The surface we want to cover is a largely helical patch with neighbouring loops, where exposed hydrophobic side chains lie among histidines and glutamates. It belongs to UPF0102 protein plu4003 from Photorhabdus laumondii subsp. laumondii.

Here is the target: MKIKKLTSYLLGRNYEAQAKLFLQKQGLSFIAANVKVHGGEIDLIMKDKQTWVFIEVRFRKSGQYGDALATITRSKRKKLLHAAAVWLFQRGECFETSSCRFDICAITGQQFEWLQNAFNQNEFTR

And here is our starting minibinder, 66 residues long: ELKELTKEAIESIKKRDKKSLKKAIKIGYELYLKAVENPEKYPEEQSYYVLLGGKAIKIYKELEKQ

Backbone model:
């Protein structure tokens, strides 16, 4: 059997869709994907009851289990926090008036690792 | 002119009434959009304007609960 390797671009798009489906099965409602603002982006926005869930989707090759939080740099967290702040503002909300959290959904081979509350909005403070 | 709009938003927030706070929220969003249009001229102002608008939103919602 000949398996064509997908480009990292195509794999990234596939993994976000896979994460969306996985999280929907966990009870989250889909809001938006691939949200881009100047200075940041959000892979997935989901809703868990009344809580906005901003999700970073990560693909990891096999053998890289158990350290999903350590793969997110401070720079990446700042960009995600900025994008979330802008997204909330566009909706007439802010971190202080909203129930929100930041999750990581890591895909390693065929396995999903979902780290809830991987970091919080307090890191946005200047 | 962004500085003048910023001053207007801050003064509106200081008034702490619902009408002034709604005005401040609109100004904060307007400032954000203007900063995005010229990102090289306003590289750090985007987050500041979002925070300014957020402060107005927070106070507005606090007044609604009273």

Every structure and every effect on binding here comes from computation, not experiment.

From the binder's second helix, Tyr29 rests on target Phe89 and Gln90, and Tyr32 on target Val86. Its third helix runs from target His82 and Phe124, past Phe89, to Glu96 and Thr97. Mutations always refer to the binder.

## Candidate 1

Tyr29Leu with Ser47Lys leaves predicted binding about the same. Leucine keeps target Phe89 but loses Gln90. Lysine trades serine's hydrogen bond to target His82 for one to the backbone of Phe124. A loss and a gain may be cancelling, and we keep the starting design.

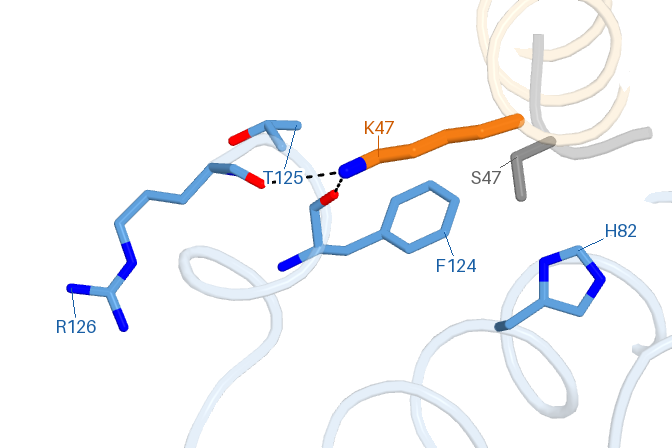
Ser47Lys, with the old side chain gray, the new one orange, and target His82, Phe124, Thr125 and Arg126 blue. Each close-up shows one of several predicted models, with close polar atoms joined by dashes; some don't hold up in repeat predictions, and the text doesn't count them.

## Candidate 2

For Tyr29Ser with Gly53Leu, predicted affinity is severely compromised. No reliable pose emerges. Both positions originally lie near target Phe89, so removing a ring and adding bulk at a glycine could each spoil the fit.

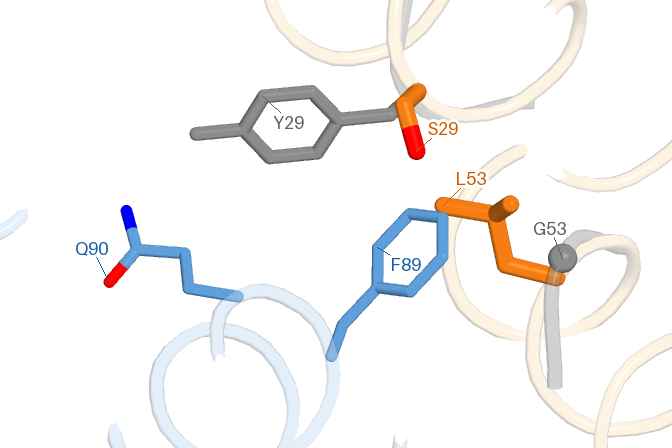
Tyr29Ser and Gly53Leu, overlaid on the earlier pose, with target Phe89 and Gln90.

## Candidate 3

In silico, the Pro39Leu, Ile57Asn variant's affinity falls far below the best design so far. Its placement is uncertain. The loop proline originally meets target His38, while the isoleucine covers target Phe89, Gly92 and Glu93, a job that polar asparagine probably does poorly.

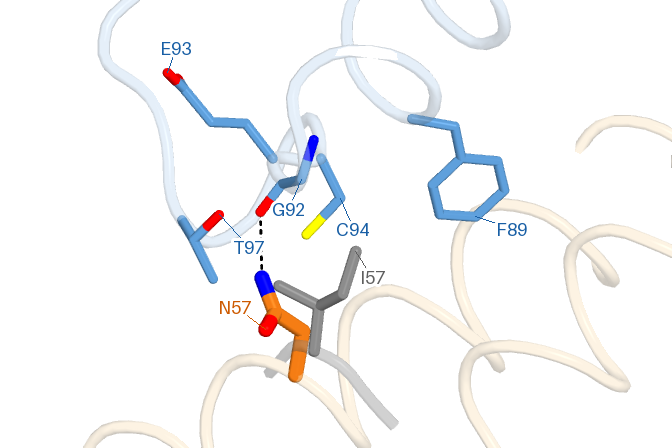
Ile57Asn beside target Phe89, Gly92 and Glu93.

## Candidate 4

The modelled interaction between the target and the Val50Ile, Gly54Ala variant is essentially unaffected. Isoleucine keeps target Phe89 and exchanges Ala85 for Val86 and Phe124, while alanine settles against target Cys94. Binder Tyr29 and Tyr32 gain hydrogen bonds, but Ser47 loses its own. New contacts need not add up to progress, and we keep neither mutation.

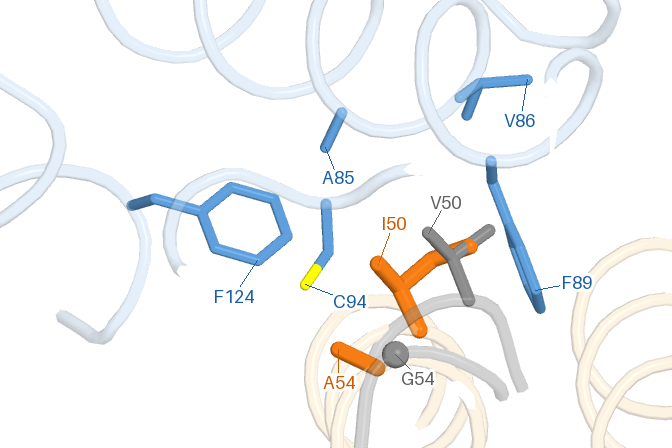
Val50Ile and Gly54Ala with target Ala85, Val86, Phe89, Cys94 and Phe124.

## Candidate 5

Tyr29Leu with Ile57Tyr makes predicted binding weaker. The binder sits differently: Leu29 retains only target Phe89, and Tyr57 leaves isoleucine's site to graze target Gln90. The ring may be too large for that site.

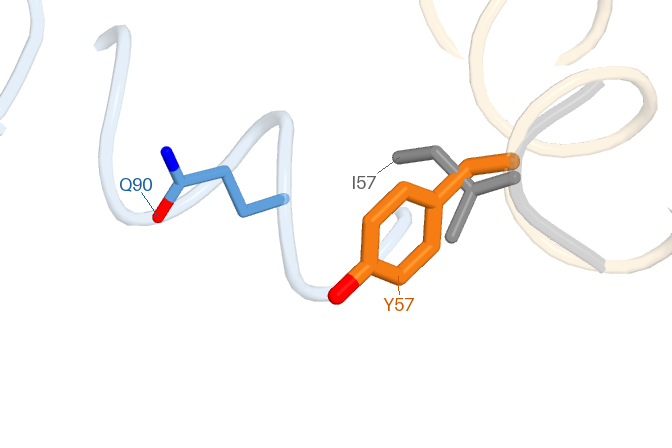
Ile57Tyr near target Gln90, with the old binder overlaid on the new pose.

## Candidate 6

With Gly54Trp and Ile57Phe, expected affinity is badly compromised. We get no trustworthy structure. These positions lie a helical turn apart, and two large rings could prop the third helix away from the target loop around Cys94.

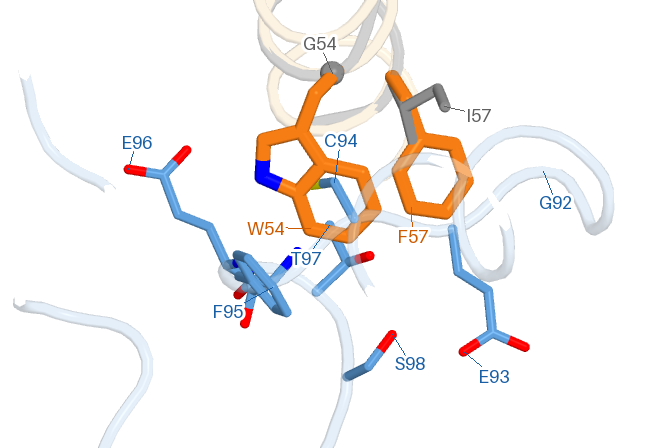
Gly54Trp and Ile57Phe, overlaid on the earlier pose, with target Gly92 through Ser98.

## Candidate 7

The Ile57Asn, Lys58His variant's computed affinity declines sharply relative to the best design so far. Without a dependable pose, we can only infer why. Asparagine removes hydrophobic surface, and the shorter, mostly neutral histidine is unlikely to preserve lysine's salt bridge to target Glu96.

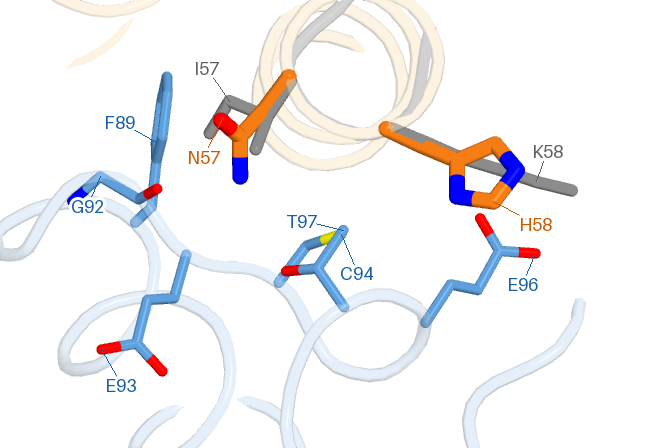
Ile57Asn and Lys58His, overlaid on the earlier pose, with target Phe89, Glu93 and Glu96.

## Candidate 8

With Gln46Ile and Gly54Ala, the predicted interaction suffers. Position 46 touches target His38 before and after, and alanine again meets target Cys94, so the contacts don't explain the decline.

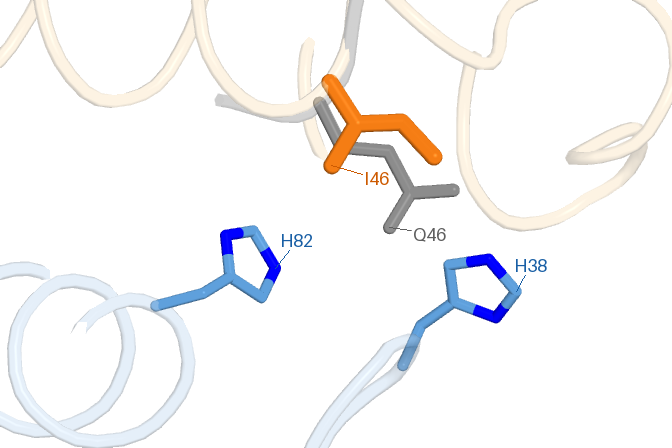
Gln46Ile beside target His38 and His82.

## Candidate 9

Tyr32Leu with Glu44Asp makes modelled binding much weaker. The binder finds no convincing position. Its Glu44 has no steady partner to begin with, so suspicion falls on losing the tyrosine ring over target Val86, though the pair cannot prove it.

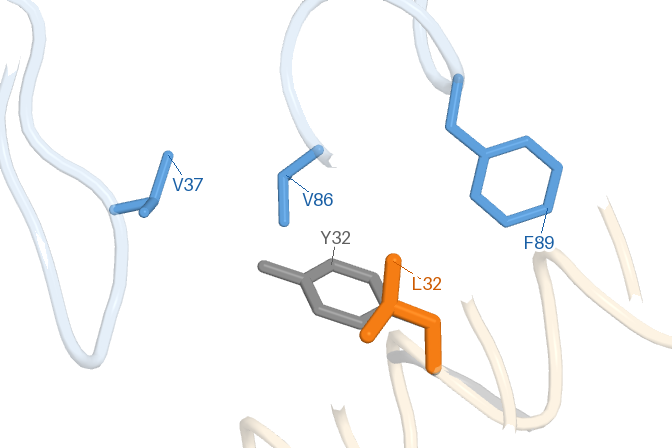
Tyr32Leu, overlaid on the earlier pose, with target Val37, Val86 and Phe89.

## Candidate 10

For Ser47Asn with Lys61Thr, predicted affinity is compromised. The geometry is unresolved, but contacts at both ends of the third helix are at risk: serine's hydrogen bond to target His82, and lysine's reach to target Thr97.

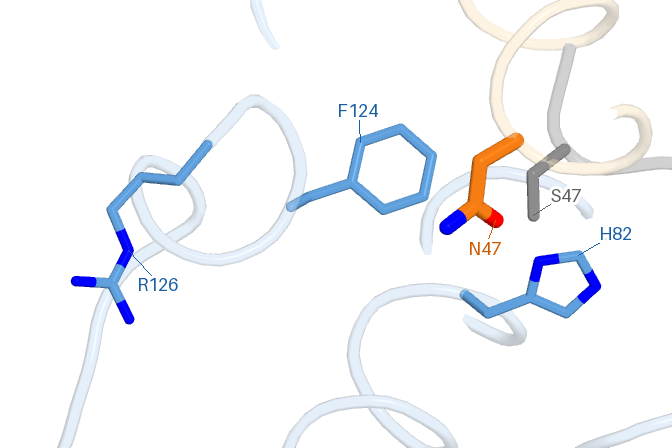
Ser47Asn with target His82, Phe124 and Arg126.

## Candidate 11

In silico, the Tyr32Ala, Leu51Phe variant's affinity drops far beneath the best design so far. The complex cannot be placed reliably. Alanine probably leaves target Val86 uncovered, while phenylalanine may crowd target Phe124, which leucine fits against.

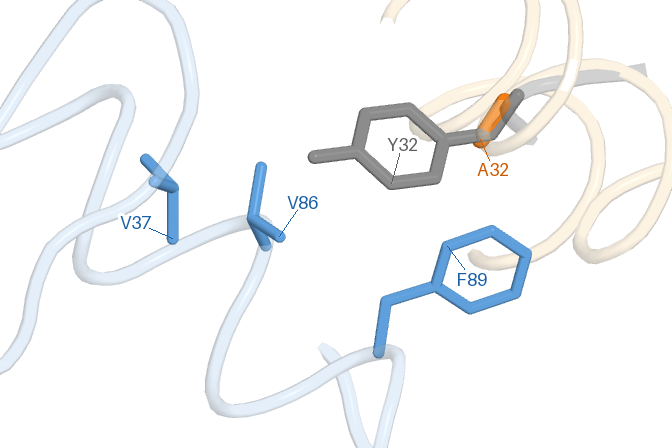
Tyr32Ala, overlaid on the earlier pose, with target Val37, Val86 and Phe89.

## Candidate 12

The predicted interaction between the target and the Ser47Lys, Val50Ile variant benefits greatly. Lysine gives up serine's bond to target His82, lying against Phe124 and hydrogen bonding to its backbone. The larger isoleucine shifts from target Ala85 and Phe89 to Val86 and Phe124.

Elsewhere, binder Tyr29 gains a hydrogen bond to target Gln90. Binder Pro39 lets go of target His38, while Tyr32 now touches that histidine and bonds to its backbone.

We have seen each mutation with another partner, to no net effect. They may cooperate around target Phe124, or those partners may have masked a benefit. We carry both forward.

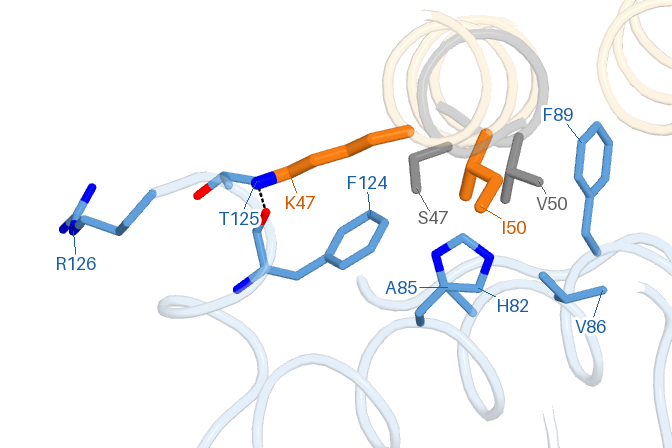
Ser47Lys and Val50Ile with target His82, Ala85, Val86, Phe89 and Phe124.

## Candidate 13

Lys47Tyr with Ile50Val makes predicted binding much weaker than in our new best design. Tyrosine touches target His82 and Phe124 but lacks the backbone bond, and valine withdraws from Phe124 toward Ala85 and Phe89. Binder Tyr32 also loses target His38, and binder Lys61 its salt bridge to target Glu93. This suggests that positions 47 and 50 together help seat the whole binder.

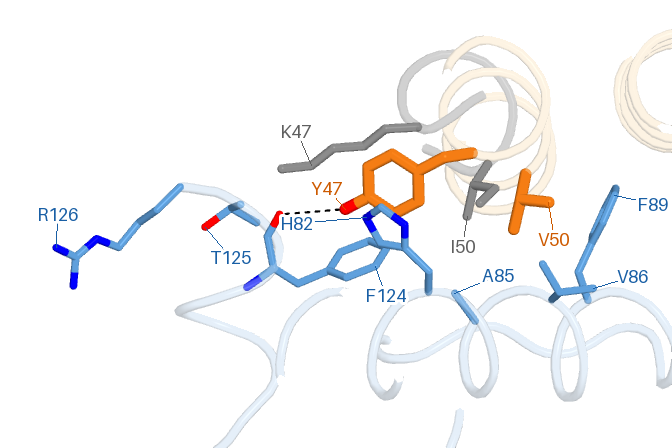
Lys47Tyr and Ile50Val with target His82, Ala85, Val86, Phe89 and Phe124.

## Candidate 14

With Gly28Trp and Ile57Asn, expected affinity is heavily compromised. No credible arrangement appears. Tryptophan may collide with target Phe89, which glycine only brushes. Every candidate carrying Asn57 has fared poorly, though always alongside another mutation.

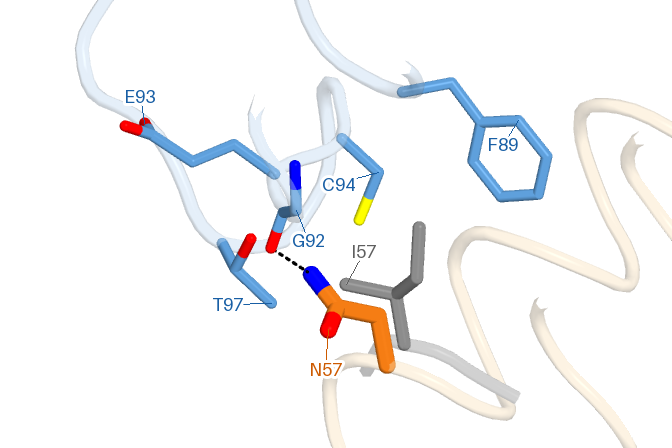
Ile57Asn with target Phe89, Gly92, Glu93 and Cys94.

## Candidate 15

The Gly28Ala, Gly54Ala variant's computed affinity improves over the best design so far. Ala28, like glycine, only skims target Phe89, while Ala54 turns a glancing contact with target Cys94 into proper packing. Alanine also favors helices more than glycine does, which may steady both helices. Gly54Ala brought no net gain in its earlier pairings, so we cannot credit it alone. We keep both mutations.

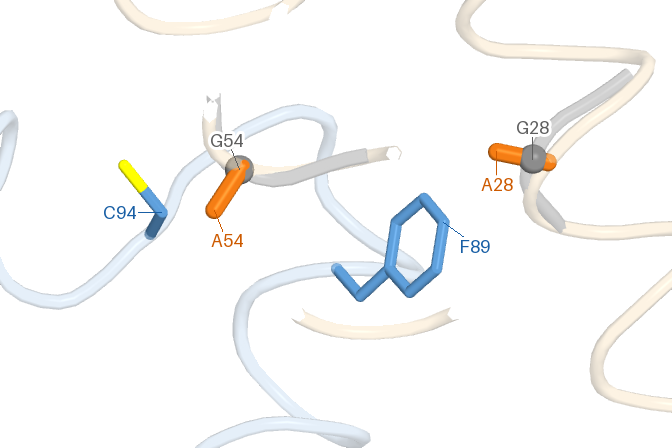
Gly28Ala and Gly54Ala beside target Phe89 and Cys94.

## Candidate 16

With Tyr29Arg and Glu44Ser, the modelled interaction suffers greatly. Arginine stays against target Phe89 and bonds to its backbone, but abandons Gln90. Binder Tyr32 and Leu33 both lose target His38. Position 44 has no lasting contact either way, so the likelier explanation is that replacing tyrosine unsettles the second helix.

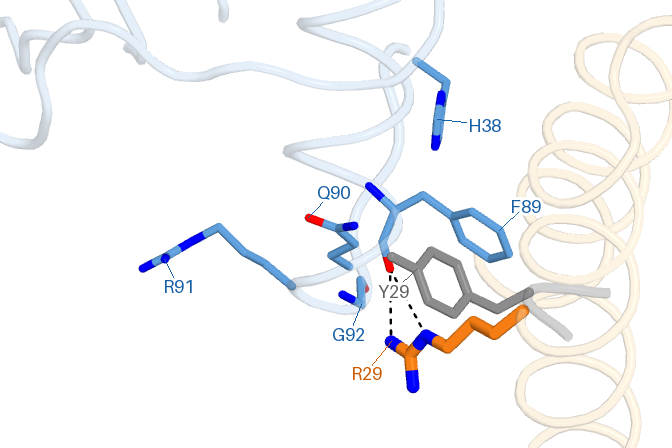
Tyr29Arg with target His38, Phe89 and Gln90.

## What this surface asks for

Our overall best is candidate 15, carrying Gly28Ala, Ser47Lys, Val50Ile and Gly54Ala. It is predicted to bind far better than the start, and its interface is modelled with confidence.

Here is its sequence: ELKELTKEAIESIKKRDKKSLKKAIKIAYELYLKAVENPEKYPEEQKYYILLGAKAIKIYKELEKQ

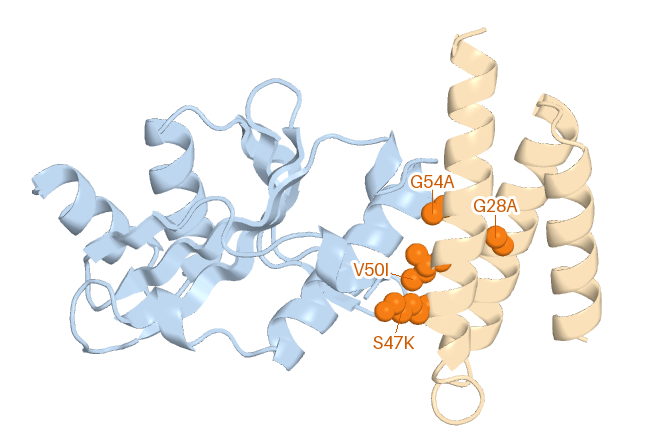
The final complex, with the target pale blue, the binder pale orange, and side chains that differ from the start as orange spheres.

On the binder's second helix, the predictions favor tyrosines at 29 and 32, which offer both a ring and a hydrogen bonding group. Tyr29 serves target Phe89 and Gln90, and Tyr32 serves target His38, His82 and Val86.

On the third helix, they favor Lys47 and Ile50 together, joining Leu51 around target Phe124. Hydrophobic Ile57 covers target Phe89 and the following loop, while binder Lys58 and Lys61 pair with target Glu96 and Glu93.

At binder positions 28 and 54, they favor a pair of small alanines. Bearing in mind that the mutations come in pairs, the predictions argue against bulky residues at 28, 53 or 54, against asparagine or an aromatic ring at 57, and against giving up either of those tyrosines.